# Reading an antibody interface on RNA polymerase subunit delta

A tyrosine sits near the end of a helix, between an aspartate and a nearby glutamate. It belongs to our target, the HTH HARE-type domain of the probable DNA-directed RNA polymerase subunit delta from Lactococcus lactis subsp. cremoris.

Target: LSMIEVAHALLEQNGKEMQFSEIIRAIQDYLEKSDDEIKASISSFYTEINTDGSFIPLGNNVWALRSW

Starting antibody Fv: VH: EVQLLESGGGLVQPGGSLRLSCAASGFTSTLDADSWVRQAPGKGLEWVSSILHLRGAIYYADSVKGRFTISRDNSKNTLYLQMNSLRAEDTAVYYCARRIYILTSGGRSLSVWGQGTTVTVSS VL: QAVLTQPASLSASPGASASLTCTLRSGISVGSYSIYWYQQKPGSPPQYLLRYHSDSNKQQGSGVPSRFSGSKDASANAGILLISGLQSEDEADYYCMIRHNGAYVFGGGTKLTVL

Co-folded model of the target and the binder:
Amino acid sequence: LSMIEVAHALLEQNGKEMQFSEIIRAIQDYLEKSDDEIKASISSFYTEINTDGSFIPLGNNVWALRSW
Amino acid sequence: EVQLLESGGGLVQPGGSLRLSCAASGFTSTLDADSWVRQAPGKGLEWVSSILHLRGAIYYADSVKGRFTISRDNSKNTLYLQMNSLRAEDTAVYYCARRIYILTSGGRSLSVWGQGTTVTVSS
Amino acid sequence: QAVLTQPASLSASPGASASLTCTLRSGISVGSYSIYWYQQKPGSPPQYLLRYHSDSNKQQGSGVPSRFSGSKDASANAGILLISGLQSEDEADYYCMIRHNGAYVFGGGTKLTVL
């Protein structure tokens, strides 16, 4: 189960936009990752969310689903 | 309120098979996860297997890989554990437990438990 | 070496405090993990008490009294469950748990006796 799949599900459940930091914290909590594991993944995940067609930035590192 | 109830335990010979069920009632979120945790007589808790409701991601303890299969029937809100090639050391009370995930407060891992069903593997 | 180690037993008097430890093995740091705590009374399933990662990242179980709290002792590489104002109904087995390498791992449990 990938971080990008979890991010999509978290936004769907929230029903509204989220700060990137909130998304990272929620992914860490959901996948039960240690601090070291999540820190090692942040840069790669940031690249993924920026290139995935399902996500749209709203400014100030706030993210939403494009389908909204 | 989520409630869980296990069934299917019993006495079985080594090498035998048994299927456990865990019926859930109450609300179920796609972000929740279900687990089996066992406790041998007089011993501590041992995690057996988990299935995440999101995409059905599955995890097993090394001690049961290849012998046990976890699954869920979403239409019945029921969790299963198919146990094959049973051994004496599989003798335990088997609990199902649910992780409740709430976005604002994070996961409550294994926060709801059933009452358990007893499996005895003996000749 | 076990991933989590708990003392087998602990005794304390009513009204006192008990400090239950959950020590992580060398090579993994308590600072990086959420520590989950469970209470189990004889004949009953475990009950979730709380999760502690840091003072800003923790969660109390539903209906769990505030006299139960979590913390960490970094120098001992241990999670701590503190039970203050001990009551006779606190007599139980207590388990810690972490998620490590994709698995849930429980400690061996501590039997708390309230005299």
């Amino acid at each position: 189960l990938s971080m990008i799949e979890v991010a999509h599900a978290l936004l769907e459940q929230n029903g509204k936009e989220m700060q990137f930091s909130e998304i990272i914290r929620a992914i860490q909590d959901y996948l039960e990752k240690s601090d070291d594991e999540i820190k090692a993944s942040i840069s790669s995940f940031y690249t993924e969310i920026n290139t995935d067609g399902s996500f749209i930035p709203l400014g100030n590192n706030v993210w939403a689903l494009r389908s909204w | 309120e989520v409630q869980l109830l296990e069934s299917g335990g019993g006495l079985v010979q080594p090498g035998g098979s048994l299927r456990l069920s865990c019926a859930a009632s109450g609300f179920t979120s796609t972000l929740d996860a279900d687990s089996w945790v066992r406790q041998a007589p007089g011993k501590g808790l041992e995690w057996v297997s988990s299935i995440l409701h999101l995409r059905g991601a599955i995890y097993y303890a090394d001690s049961v890989k290849g012998r046990f299969t976890i699954s869920r029937d979403n239409s019945k809100n029921t969790l299963y554990l198919q146990m094959n090639s049973l051994r004496a050391e599989d003798t335990a009370v088997y609990y199902c437990a649910r992780r409740i995930y709430i976005l604002t407060s994070g996961g409550r891992s294994l926060s709801v438990w059933g009452q358990g069903t007893t499996v005895t593997v003996s000749s | 070496q076990a991933v989590l180690t708990q003392p087998a037993s602990l005794s304390a008097s009513p009204g006192a405090s008990a400090s239950l430890t959950c020590t992580l093995r060398s090579g993994i740091s308590v600072g990086s993990y959420s520590i989950y705590w469970y209470q189990q009374k004889p004949g009953s399933p475990p009950q979730y008490l709380l999760r502690y990662h840091s003072d800003s990242n923790k969660q109390q179980g539903s209906g769990v009294p505030s006299r139960f709290s979590g913390s960490k002792d970094a120098s001992a590489n241990a999670g701590i469950l503190l039970i203050s104002g001990l009551q006779s109904e606190d007599e139980a087995d207590y388990y810690c748990m972490i998620r490590h390498n994709g698995a849930y791992v429980f400690g061996g449990g501590t039997k708390l006796t309230v005299l």

H: and L: mark the binder's heavy and light chains, each numbered sequentially; target residues, like that Tyr30, have no prefix. Every structure and shift in binding here comes from computation, not experiment. Each mutant is built on, and compared with, the incumbent, the best design so far.

## H:H53R/H:Y101F/L:R99K

H:His53 has no lasting contact, H:Tyr101 touches Leu10, Ala26, Asp29 and Tyr30, and L:Arg99 pairs with Glu32. What happens when we substitute all three?

Predicted binding stays put, as does the incumbent. H:Phe101 loses the hydrogen bond to Ala26's backbone, but preserved ring packing and lysine's salt bridge probably suffice.

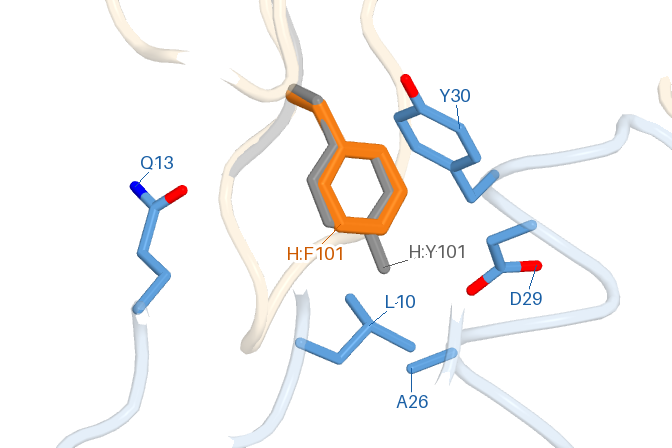
H:Y101F, old side chain gray and new orange, with target Leu10, Ala26 and Tyr30 in blue. Each close-up shows one of several predicted models, with close polar atoms joined by dashes; the text goes by what most predictions agree on, which may be fewer bonds.

## H:R99S/H:L103V/H:S109G

H:Arg99 hydrogen-bonds to the Asp29 and Tyr30 backbones, H:Leu103 touches Asn14 and Met18, and H:Ser109 bonds to Glu32. How does affinity respond?

Predicted affinity rises slightly, giving a new incumbent. H:Ser99 and H:Gly109 hold nothing, but H:Val103 meets Leu10 and Gln13, and H:Arg108 bonds to Tyr30's backbone. Smaller residues may let the loop resettle.

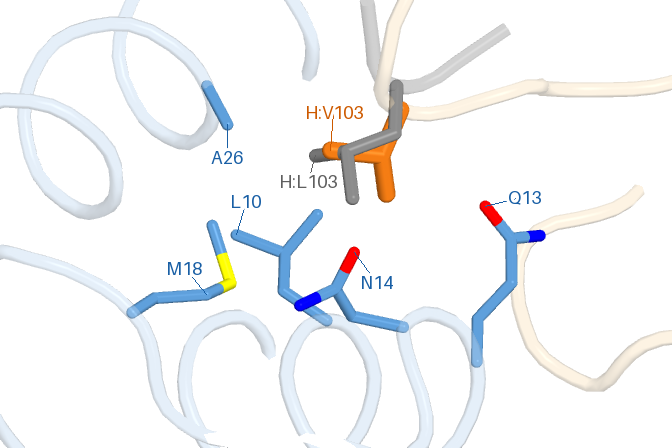
H:L103V beside Leu10, Gln13, Asn14 and Met18.

## H:Y101F

H:Tyr101 now hydrogen-bonds to Gln13, Ala26 and Asp29 and leans on Tyr30. Without its hydroxyl, is the binder stronger, weaker or unchanged?

Slightly stronger, by prediction, and the substitution is kept. Phenylalanine nestles among Leu10, Ala26, Asp29 and Tyr30, suggesting that packing outweighs the hydroxyl's bonds in this version of the loop.

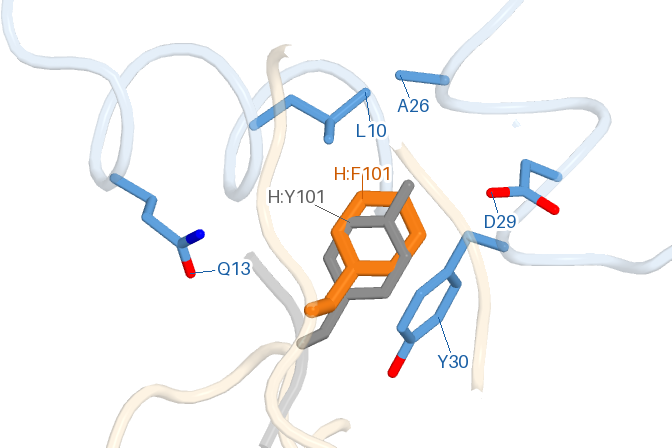
H:Y101F among Leu10, Ala26, Asp29 and Tyr30.

## H:G107P/H:R108G/L:R99K

H:Gly107 grazes Asp29, H:Arg108 holds Tyr30, and L:Arg99 pairs with Glu32. Would you expect this mutant to loosen the hold?

No, the modelled hold is unchanged, and the incumbent stays. Proline's packing against Asp29 may help offset losing both the H:Arg108 contacts and H:Arg55's salt bridge to Glu5.

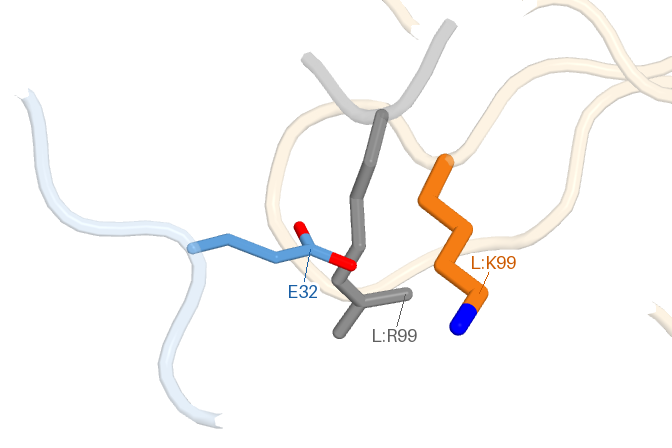
L:R99K beside Glu32.

## H:F101N

H:Phe101 lies against Leu10, Ala26, Asp29 and Tyr30. Does asparagine compromise binding?

Yes, predicted binding suffers. Of those neighbours, only Tyr30 remains in contact; a small polar amide probably cannot fill the ring's space.

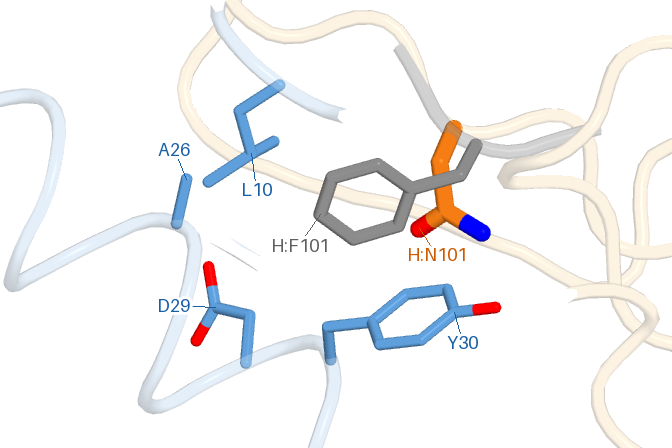
H:F101N among Leu10, Ala26, Asp29 and Tyr30.

## H:T30V/H:F101M/H:S105Y

H:Thr30 brushes Ala9 and Tyr30, H:Phe101 spans Leu10 and Tyr30, and H:Ser105 grazes Asp29. What happens when these change together?

Computed binding decreases slightly. Valine gains packing on Ala9, but methionine misses Leu10 and Asp29. A flexible hydrophobic chain may only partly replace a ring.

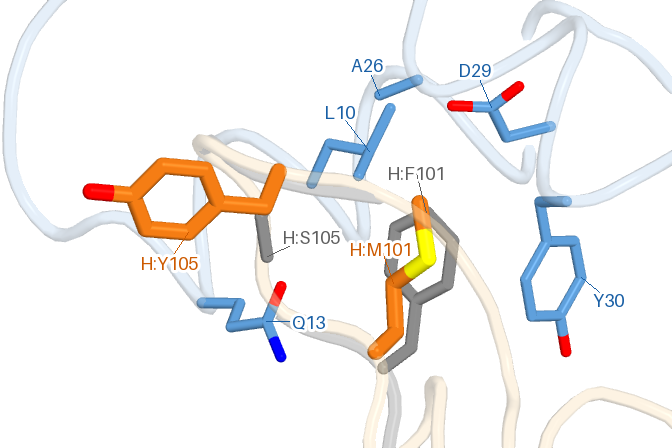
H:F101M/H:S105Y near Leu10, Ala26, Asp29 and Tyr30.

## H:L31W/H:I102L/H:R108Y

H:Leu31 sits among Ala9, Leu10, Gln13 and Tyr30, H:Ile102 skims Gln13, and H:Arg108 holds Tyr30. Which way does affinity move?

Predicted affinity falls sharply, and no reliable bound arrangement emerges. Tryptophan may be too bulky for leucine's niche, though there are no contacts to test that idea.

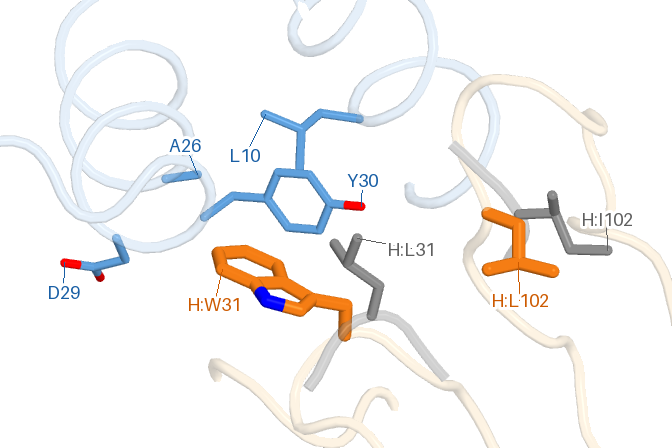
H:L31W/H:I102L near Leu10 and Tyr30, with the old binder overlaid on the new pose.

## H:G107V/H:R108G

H:Gly107 lightly meets Asp29, while H:Arg108 bonds to Tyr30's backbone. Stronger, weaker or no change?

Weaker, the prediction says. H:Gly108 lets go, and valine only brushes Asp29 and Tyr30. Since H:R108G was tolerated in other company, valine's branching may be straining the loop.

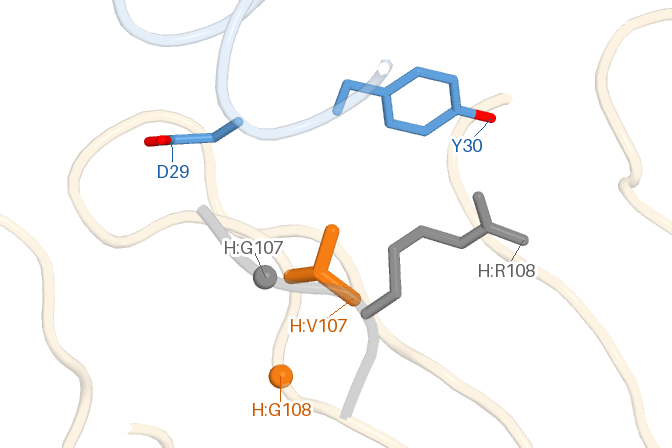
H:G107V/H:R108G near Asp29 and Tyr30, with the old binder overlaid on the new pose.

## H:S105R/H:G107V/H:R108G

Take that pair and also replace H:Ser105, which skims the acidic Asp29. Should the hold loosen?

Yes, the modelled hold loosens against the incumbent. H:Arg105 finds no stable partner and H:Ser29 loses its bond to Gln13, so the relocated charge apparently offers no rescue.

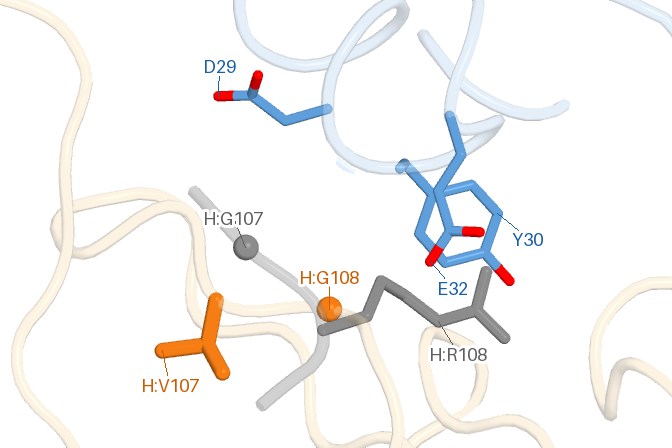
H:G107V/H:R108G near Asp29, Tyr30 and Glu32.

## H:L31W/H:R55G/L:Y36R

H:Leu31 nestles by Leu10 and Tyr30, H:Arg55 pairs with Glu5, and L:Tyr36 currently has no firm contact. Is binding compromised?

Yes, severely in the prediction, with no trustworthy pose to inspect. H:L31W is again a suspect, but it is not isolated, and a salt bridge is removed too.

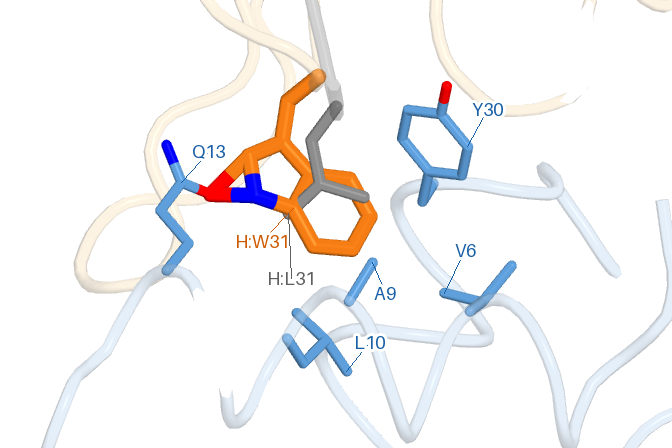
H:L31W among Val6, Ala9, Leu10, Gln13 and Tyr30.

## H:R55W/H:G107T

H:Arg55 touches Leu1 and bridges to Glu5; H:Gly107 grazes Asp29. What happens with tryptophan and threonine there?

Predicted binding decreases. Tryptophan reaches target Leu1, Val6, Tyr30 and Leu31, but the salt bridge and H:Arg108's bond to Tyr30 disappear. Those losses, or branching at H:107, may outweigh the added packing.

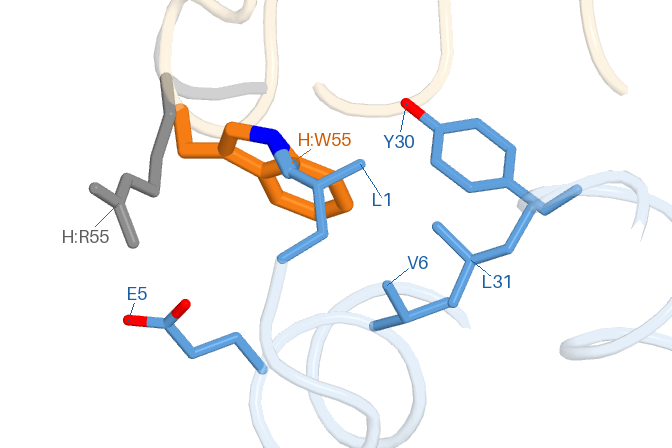
H:R55W beside target Leu1, Glu5, Val6, Tyr30 and Leu31.

## H:R108G/L:R99K/L:G102N

H:Arg108 holds Tyr30, L:Arg99 pairs with Glu32, and L:Gly102 has no regular partner. How does affinity change?

Predicted affinity holds steady, so the incumbent remains. Lysine keeps the salt bridge, and new bonds from H:Val103 to Gln13 and L:Tyr36 to Glu32 may compensate for H:Arg108.

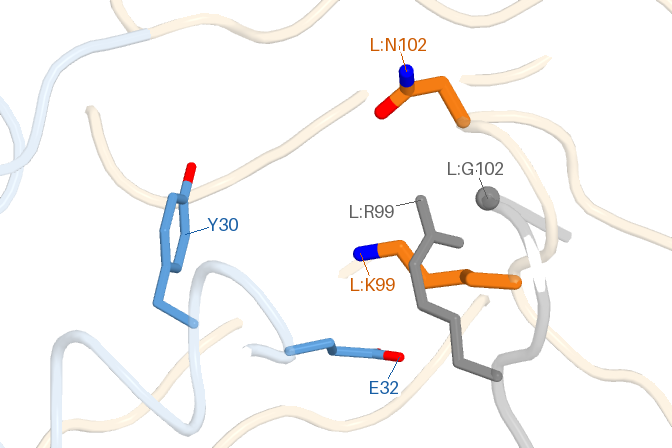
L:R99K/L:G102N near Tyr30 and Glu32.

## L:S34Y/L:R99K

L:Ser34 makes no lasting contact, and L:Arg99 bridges to Glu32. Where does this mutant belong: stronger, weaker or unchanged?

It is predicted stronger and becomes the incumbent. Tyrosine hydrogen-bonds to Asp29 and lies against Asp29 and Glu32, while lysine retains the bridge. The ring's longer reach is a plausible reason, though neither substitution is tested alone.

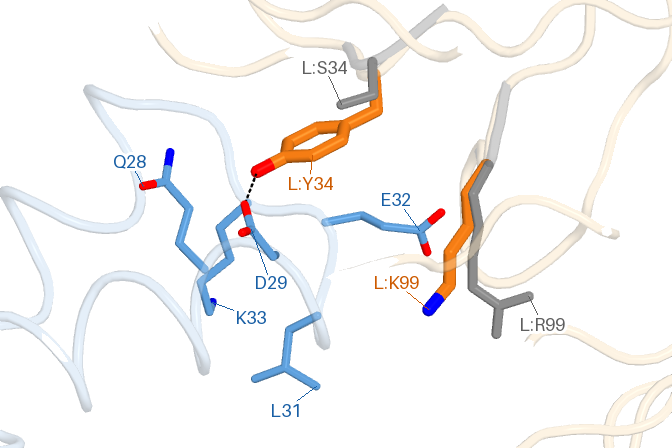
L:S34Y/L:R99K near Asp29 and Glu32, with the old binder overlaid on the new pose.

## H:A57P

H:Ala57 has no settled partner. Would proline loosen the hold?

No, the computed hold is unchanged, and alanine stays. Proline picks up Leu1 as H:Arg55 releases it, seemingly an even trade.

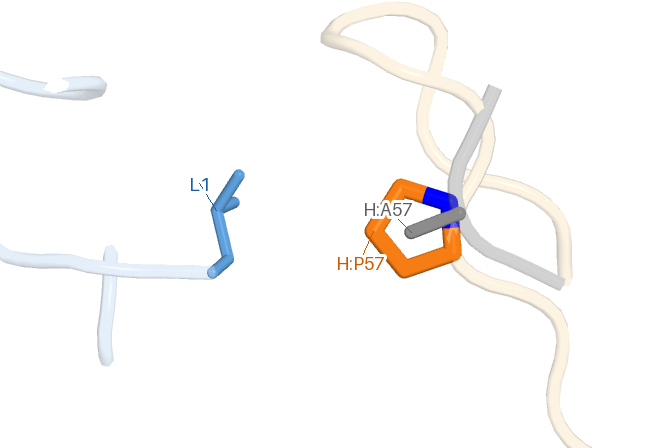
H:A57P beside Leu1.

## H:S99Q

H:Ser99 holds nothing on the target. Does the longer glutamine compromise binding?

No, predicted binding is intact, and serine stays. Glutamine merely grazes Glu32, and contacts gained and lost elsewhere at Gln13 and Tyr30 may cancel.

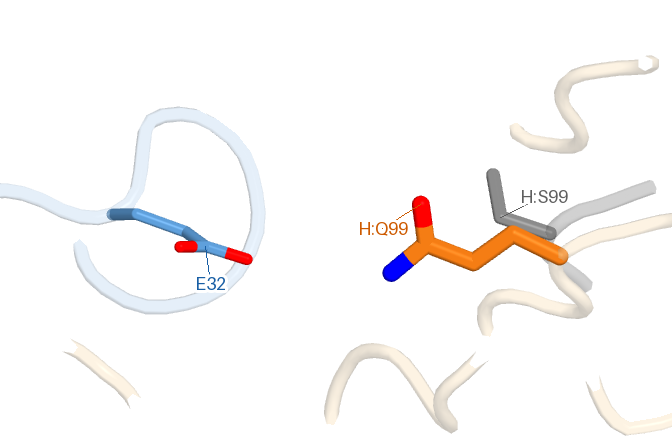
H:S99Q beside Glu32.

## H:L31I/H:L52Y/H:I102L

H:Leu31 contacts Ala9, Leu10, Gln13 and Tyr30, H:Leu52 touches Leu1 and Tyr30, and H:Ile102 brushes Gln13. What do these substitutions do?

Predicted binding decreases. H:Tyr52 and H:Leu102 keep the same neighbours, but H:Ile31 loses Ala9 and Leu10, suggesting that shape matters there as well as hydrophobicity.

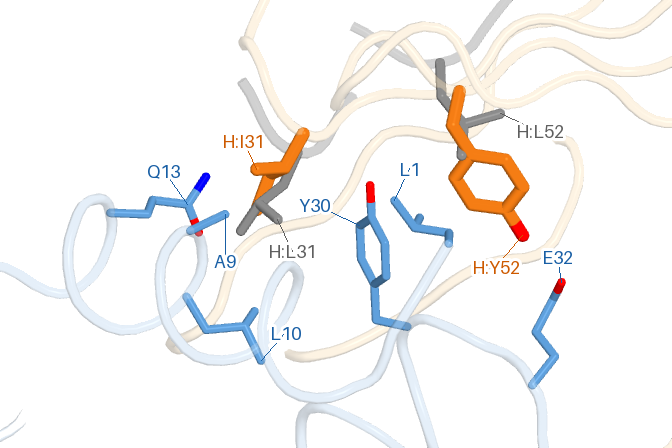
H:L31I/H:L52Y near Leu1, Ala9, Leu10 and Tyr30.

## What does this target want?

The best design carries H:R99S/H:Y101F/H:L103V/H:S109G and L:S34Y/L:R99K. Its predicted binding is far better than the start's, with moderate confidence in the modelled interface.

Final Fv: VH: EVQLLESGGGLVQPGGSLRLSCAASGFTSTLDADSWVRQAPGKGLEWVSSILHLRGAIYYADSVKGRFTISRDNSKNTLYLQMNSLRAEDTAVYYCARSIFIVTSGGRGLSVWGQGTTVTVSS VL: QAVLTQPASLSASPGASASLTCTLRSGISVGSYYIYWYQQKPGSPPQYLLRYHSDSNKQQGSGVPSRFSGSKDASANAGILLISGLQSEDEADYYCMIKHNGAYVFGGGTKLTVL

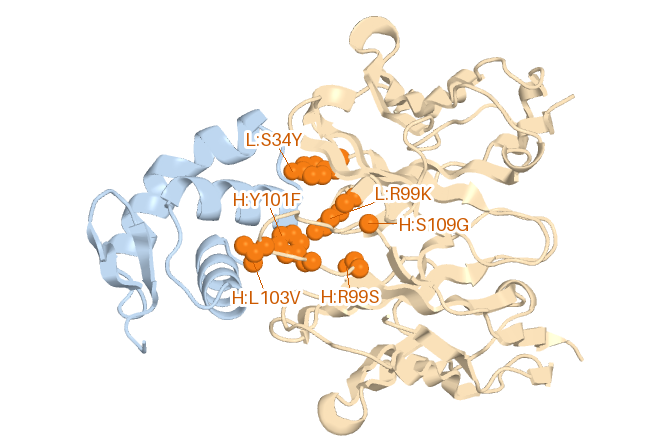
The final complex, target pale blue and binder pale orange, with side chains differing from the start as orange spheres.

The predictions favor fitted hydrophobic side chains around Leu10 and Tyr30: H:Leu31, the ring of H:Phe101 and the compact H:Val103, with H:Leu52 and H:Leu54 covering Leu1. Around them, they favor partners for the acids: H:Arg55 for Glu5, L:Tyr34 for Asp29, and a positive charge at L:99, supported by L:Tyr36 and L:Tyr104, for Glu32.

They disfavor a small polar residue at H:101. With less certainty, because these substitutions come only in combinations, they also argue against tryptophan or isoleucine at H:31, valine or threonine at H:107, and giving up the charge at H:55.